The target was a plasmid stabilization protein from the Parcubacteria group.

Target sequence: MSLDANWELSVDPKVYKELSKIPKDYADKIIGVIESLAFDPYAGDIEKIKDEQCVWRRRVGRYRIFYELYPDSKLVSVFHIEIRGSKTY

Starting nanobody, numbered sequentially along the chain: EVQLVESGGGVVQPGGSLRLSCVASRIDSRIYVAAWYRQTPGNQRDWLATIYNIGPTSYADSVKGRFTVSRDNAKNTVYLQMNSLRPEDTALYYCRDVVNDYWGQGTLVTVSS

Backbone model:
């Protein structure tokens, strides 16, 4: 049984402000996915952003979590939440 | 698939206390965000509290100051400490794994003289 995180997780304070604009049920799910990054930042529906150094994106339903990975220091830094989609599409 | 099991419900007098427990059936499963709800007959489940590993716990106004949620990650267990219980707290209490949307079967709390 392993309950220990392998990565240090850092969350930019503005992410909590972004989450406050989302319905609570979805916000709580996104927070749980963010927490899981400390155990495996490569899991899930993820994509590395080609034009950015160390930036990754993980999809959770209509939302995307943006984070930086620093493997040498074992740091995951979450800096942005985005809502995918538009009523016009 | 993970099963959640609530326990600790029972009959208590007004003003009394109870501690509910919620444990995942698989020891290799991790609950990242857990929440407690309660339900009375004929009504929807009411949200009570959410516990995270990061950031402060949150509470519904109706229980703030009386209920405290905590967790023991080594035991993969979430707790709800209920103090100053009132007859209106009588309900079936559920825990939920918010990320995976797993629910337990509930544990009954009855507050009566």
């Amino acid at each position: 049984m392993s309950l220990d995180a392998n990565w240090e997780l850092s969350v930019d304070p503005k992410v909590y402000k972004e989450l406050s604009k989302i319905p609570k049920d979805y916000a709580d799910k996104i927070i749980g996915v963010i927490e899981s990054l400390a155990f495996d930042p490569y899991a899930g529906d993820i994509e590395k952003i080609k034009d950015e150094q160390c930036v990754w994106r993980r999809r959770v339903g209509r939302y995307r979590i943006f984070y930086e990975l620093y493997p040498d220091s074992k740091l995951v830094s979450v800096f942005h939440i985005e809502i995918r989609g538009s009523k016009t599409y | 698939e993970v099963q959640l099991v609530e326990s600790g419900g029972g009959v208590v007098q007004p003003g009394g206390s109870l501690r509910l427990s919620c444990v995942a059936s698989r020891i290799d499963s991790r609950i990242y965000v857990a929440a407690w709800y309660r339900q009375t007959p004929g009504n929807q489940r009411d949200w009570l509290a959410t516990i995270y590993n990061i950031g402060p716990t949150s509470y519904a106004d109706s229980v703030k100051g009386r209920f405290t949620v905590s967790r023991d990650n080594a035991k993969n267990t979430v707790y709800l400490q209920m103090n100053s219980l009132r007859p209106e707290d009588t309900a079936l209490y559920y825990c939920r794994d918010v990320v995976n949307d797993y629910w337990g079967q509930g544990t009954l709390v009855t507050v009566s003289s």

Nothing here was measured: every structure and every effect on binding is a computed prediction.

## Round 1: V98K

Introducing V98K in the binder's CDR3 gave a large decline in predicted binding. Valine had rested against D28 and K29 on a target helix, whereas the lysine variant could not be placed reliably. Lysine might have paired with D28, but its length and the like charge of K29 may have counted for more. The starting design remained the baseline.

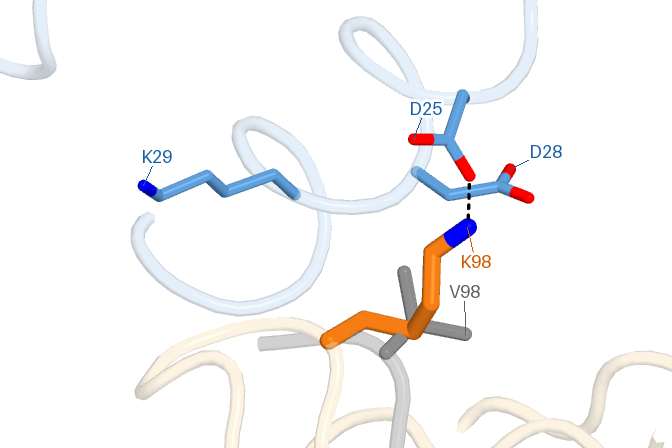
V98K beside target D25, D28 and K29, with the old side chain in gray, the new one in orange and target residues in blue. Each close-up shows one of several predicted models, with close polar atoms joined by dashes; the discussion ignores those that don't recur across predictions.

## Round 2: Y32N

After Y32N in CDR1, the binder was predicted to bind far more loosely. The tyrosine ring had covered the target's G32, E35, S36 and F39. With asparagine, no convincing complex emerged, suggesting that a small polar group was a poor substitute for that broad surface. Tyrosine stayed.

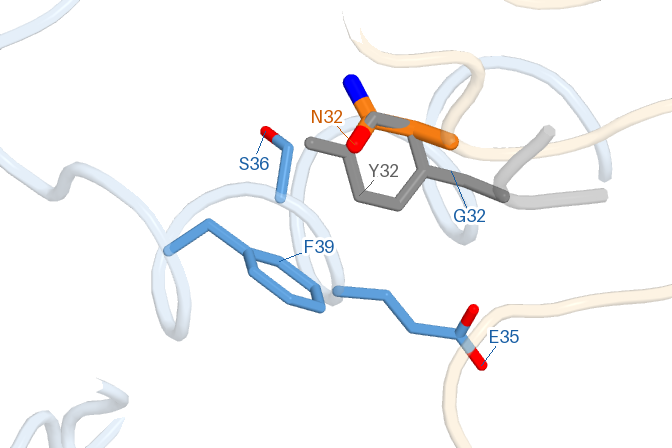
Y32N with target G32, E35, S36 and F39.

## Round 3: Y32K

Y32K was tried next, and modelled binding dropped sharply. Lysine could in principle have reached the target's E35, but the binder's position became uncertain. A flexible, charged chain probably suited the neighborhood of target F39 less well than the ring had, and the baseline stood.

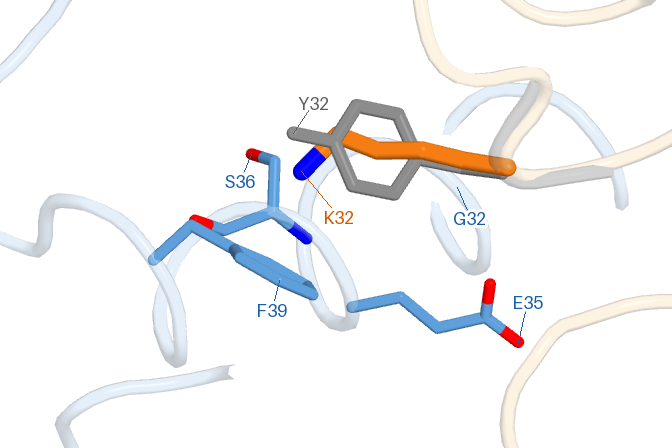
Y32K laid onto the earlier design's pose, with target G32, E35, S36 and F39.

## Round 4: R30Y

Following R30Y in CDR1, the predicted complex was less stable. Arginine had leaned on the target's F39. Although tyrosine might seem a natural partner for another aromatic ring, the variant yielded no dependable structure, leaving the cause unclear. The mutation was discarded.

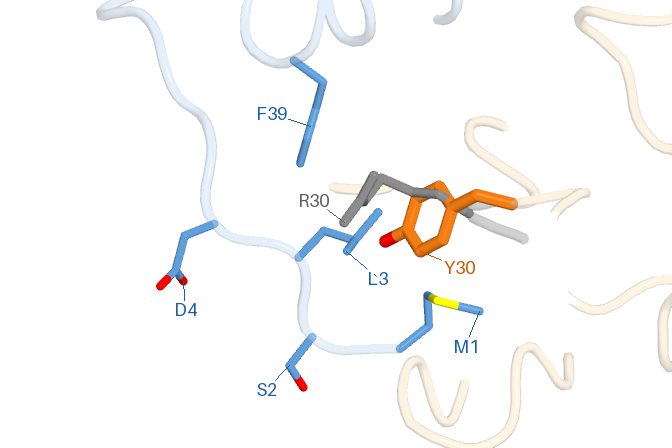
R30Y with target M1, S2, L3, D4 and F39.

## Round 5: Y32Q

Predicted binding after Y32Q was greatly reduced. Glutamine reaches farther than asparagine, yet it too left the binder without a well-defined placement. A polar amide apparently could not replace the ring's packing around target S36 and F39, so tyrosine was retained.

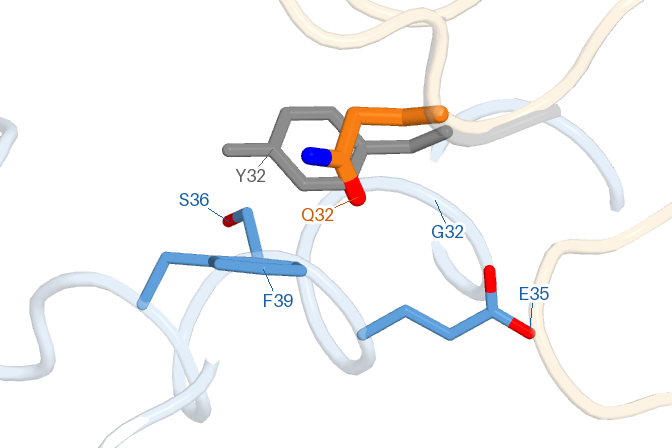
Y32Q with target G32, E35, S36 and F39.

## Round 6: V99L

Introducing V99L in CDR3 brought an improvement in predicted binding. Both valine and leucine sat against the target's G32. Glycine has no side chain and leaves a shallow hollow on a helix, which the longer leucine may have filled better. The gain came despite the loss of a hydrogen bond from binder T50 to target D28, and V99L joined the baseline.

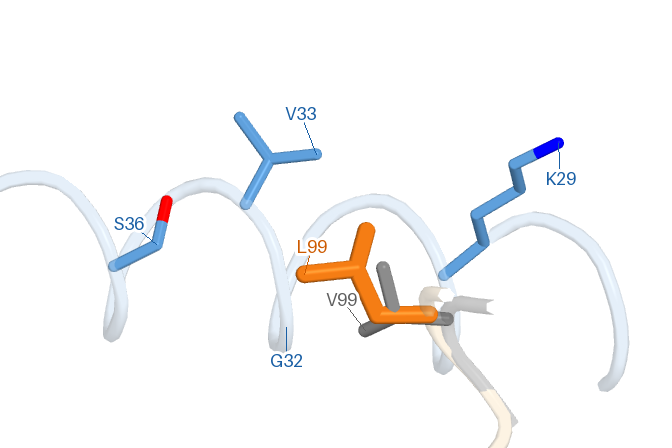
V99L with target K29, G32, V33 and S36.

## Round 7: Y32D

After Y32D, the binder was expected to bind much more weakly. In the current baseline, tyrosine lay against target E35, S36 and F39; with aspartate, the arrangement was unresolved. The mutation removed nonpolar surface and brought a negative charge near E35, either of which could have hurt. It was not kept.

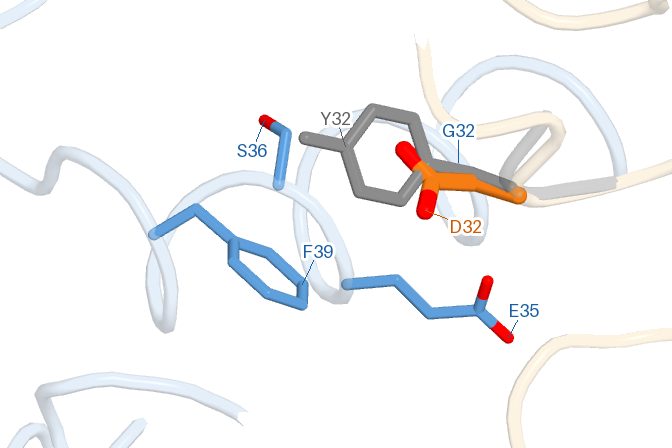
Y32D laid onto the earlier design's pose, with target G32, E35, S36 and F39.

## Round 8: Y52I

With Y52I in CDR2, computed binding fell steeply. Tyrosine had done two jobs, hydrogen bonding to the target's K24 and D28 while packing against D28 and I31. Isoleucine has no side-chain group that can form such bonds, which may explain why no trustworthy complex was found. The baseline kept Y52.

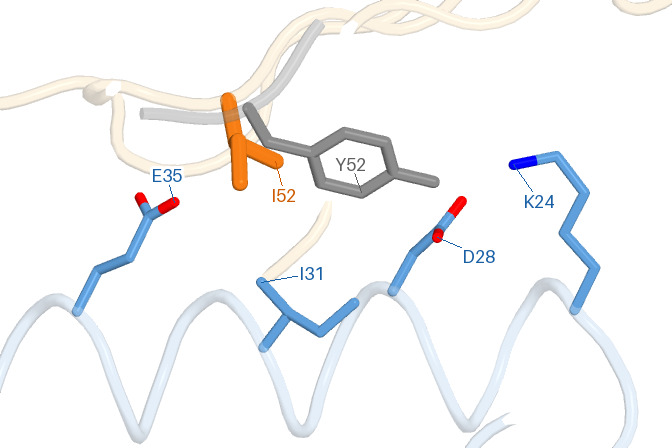
Y52I laid onto the earlier design's pose, with target K24, D28, I31 and E35.

## Round 9: L99I

Following L99I, the modelled complex was far less stable. Leucine's contact with target G32 gave way to an uncertain binding arrangement. The two side chains are isomers, so shape probably mattered: isoleucine branches next to the backbone, as the original valine did, and leucine branches farther out. That alone did not explain so large a drop, since valine had been tolerated. Leucine stayed.

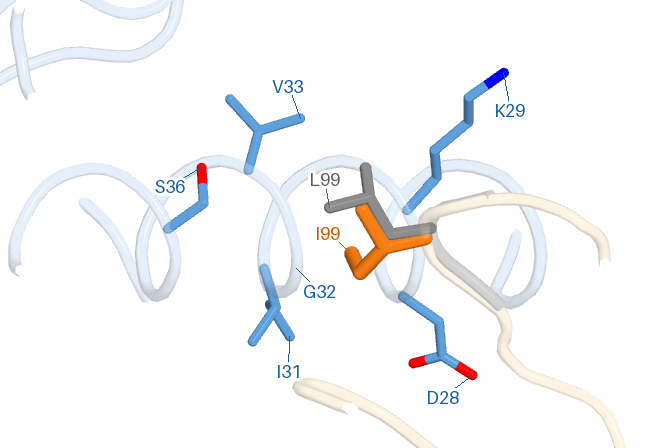
L99I laid onto the earlier design's pose, with target D28, K29, I31, G32, V33 and S36.

## Round 10: Y32L

Binding after Y32L was improved, according to the prediction. Leucine preserved tyrosine's contacts with target E35, S36 and F39. Elsewhere, binder T50 regained its hydrogen bond to target D28 and also packed against it. Set beside the polar substitutions, this suggested that the site favored nonpolar bulk but did not need a ring. The baseline now carried V99L and Y32L.

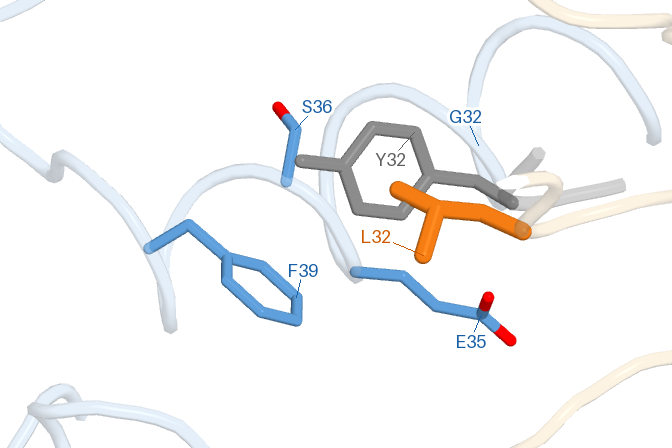
Y32L with target G32, E35, S36 and F39.

## Round 11: Y52K

When Y52K was tried, modelled binding dropped heavily. Lysine formed a salt bridge with target D28 and still touched I31, but tyrosine's hydrogen bond to target K24 was gone. Binder I54 picked up contact with target I34 while losing a backbone hydrogen bond to Y16. The new charge pair apparently could not replace a rigid ring that engaged both K24 and D28, and the mutation was dropped.

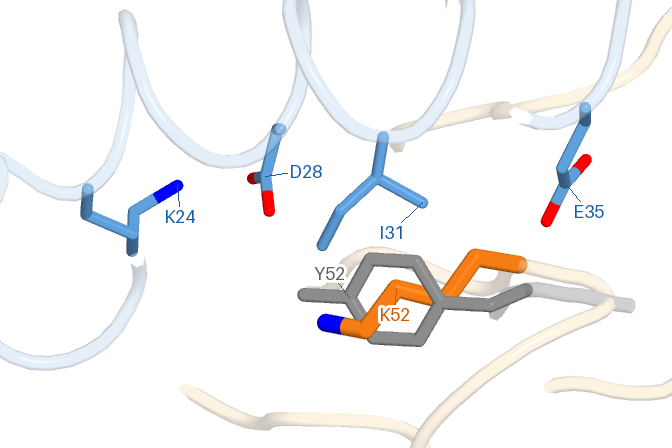
Y52K with target K24, D28, I31 and E35.

## Round 12: I54F

Following I54F in CDR2, the complex was predicted to be much less stable. Isoleucine had packed against target I31 and E35, with backbone hydrogen bonds to Y16 and E35. Phenylalanine kept the E35 contacts and reached L9, A38 and F39, but gave up I31 and Y16. Neighboring binder N53 also lost its side-chain hydrogen bond and packing with E35. The larger ring seemed to unsettle the loop despite its new partners, so isoleucine remained.

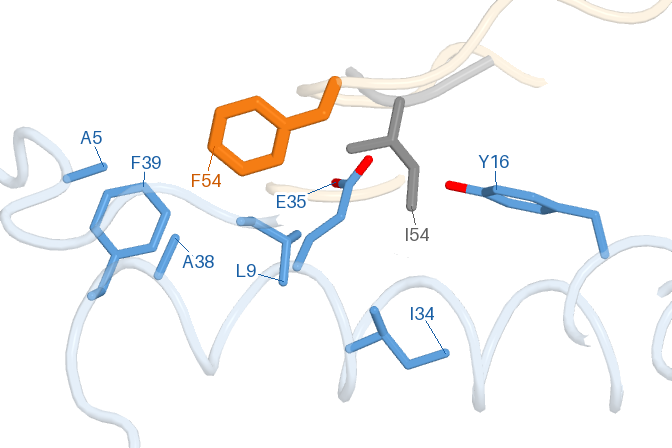
I54F with target A5, L9, Y16, I34, E35, A38 and F39.

## Round 13: G55R

Predicted binding after G55R in CDR2 was stronger. Glycine had made no consistent contact with the target, whereas arginine lay against Y16 and I31. No salt bridge appeared, so the benefit probably came from its long chain and flat tip covering aromatic and nonpolar surface. G55R was carried forward with V99L and Y32L.

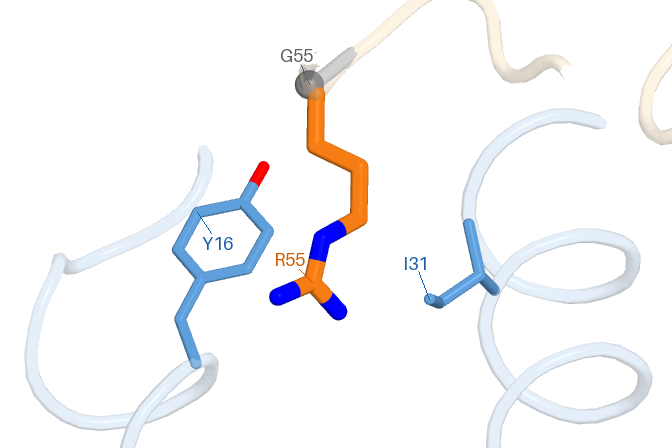
G55R with target Y16 and I31.

## Round 14: S58K

Introducing S58K in CDR2 produced a severe decline in predicted binding. Serine had hydrogen bonded to the target's K24, and the lysine variant had no credible docking position. Replacing a small hydrogen-bond acceptor with a long, positive side chain plausibly caused both crowding and repulsion. Serine was kept.

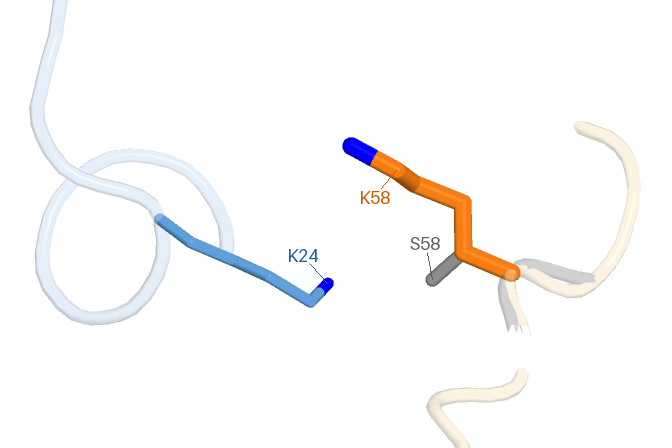
S58K laid onto the earlier design's pose, with target K24.

## Round 15: L32K

After L32K, the binder was predicted to bind more loosely. Unlike in round 3, lysine could be placed, and it retained leucine's contacts with target E35, S36 and F39. Binder R30 gained a salt bridge with target D4, but binder N53 and I54 lost touch with target L3 and M1, respectively. Lysine's hydrocarbon stem may have only partly imitated leucine, which stayed in the baseline.

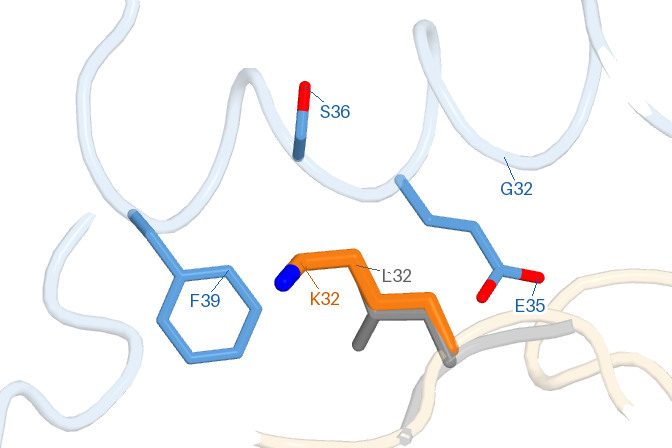
L32K with target G32, E35, S36 and F39.

## Round 16: Y52R

Y52R was tried, and computed binding fell a long way. Arginine can donate hydrogen bonds to target D28, but it would also put a positive charge near K24, and no reliable structure was obtained. As with isoleucine and lysine, the likely problem was losing tyrosine's combination of ring and hydroxyl. The baseline was unchanged.

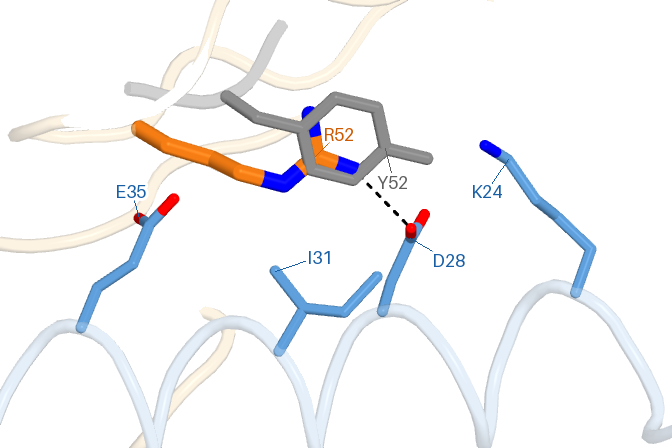
Y52R with target K24, D28, I31 and E35.

## Round 17: R30I

Following R30I, the predicted complex was about equally stable. Isoleucine rested on target F39 just as arginine had, suggesting that this contact did not require a charge. With no clear gain, arginine was retained.

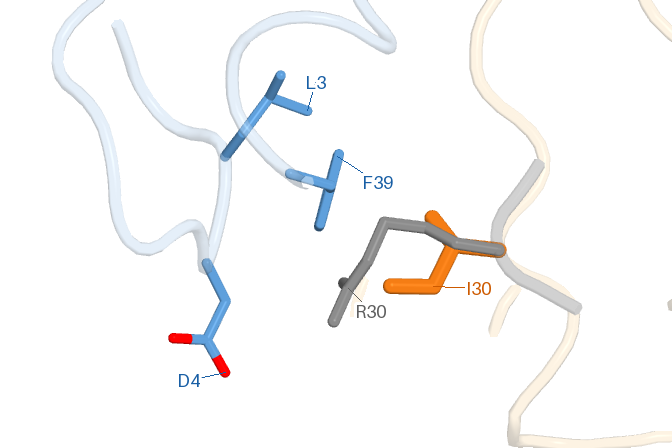
R30I with target L3, D4 and F39.

## What the predictions favored

The best design combined Y32L, G55R and V99L. It was predicted to bind far better than the starting nanobody, with a confidently modelled interface.

Final sequence: EVQLVESGGGVVQPGGSLRLSCVASRIDSRILVAAWYRQTPGNQRDWLATIYNIRPTSYADSVKGRFTVSRDNAKNTVYLQMNSLRPEDTALYYCRDVLNDYWGQGTLVTVSS

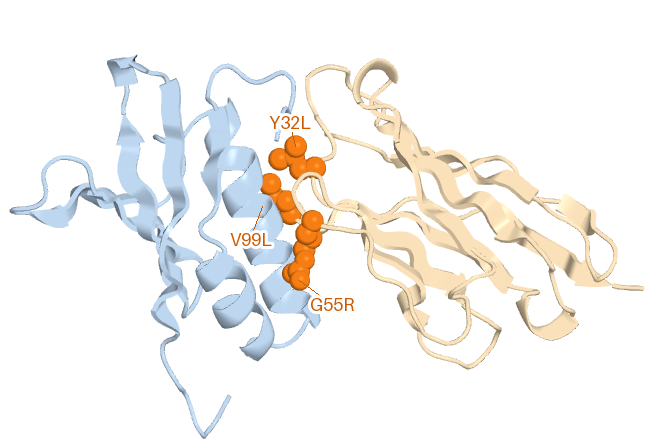
The final complex, with the target in pale blue, the binder in pale orange and the side chains that differ from the start as orange spheres.

The predictions favored a binder that covered the target's helical surface from K24 to F39, pairing polar contacts with well-fitted nonpolar ones. Binder Y52 supplied a ring against target I31 and hydrogen bonds to K24 and D28, supported by small hydroxyl side chains at binder positions 50 and 58. Binder N53 and I54 held target E35, and the long R55 extended coverage to Y16 and I31.

Leucine was preferred at binder position 32, against target E35, S36 and F39, and at position 99, where it finally touched both G32 and V33. Valine suited position 98 beside target D28, while position 30 accepted arginine or isoleucine against F39.

The changes to avoid in the binder were polar or charged side chains at 32, replacements for Y52, lysine at 58 or 98, isoleucine at 99, tyrosine at 30 and phenylalanine at 54. Although the target offered acidic residues, the predictions favored close packing and intact hydrogen bonds over positive charges placed next to them.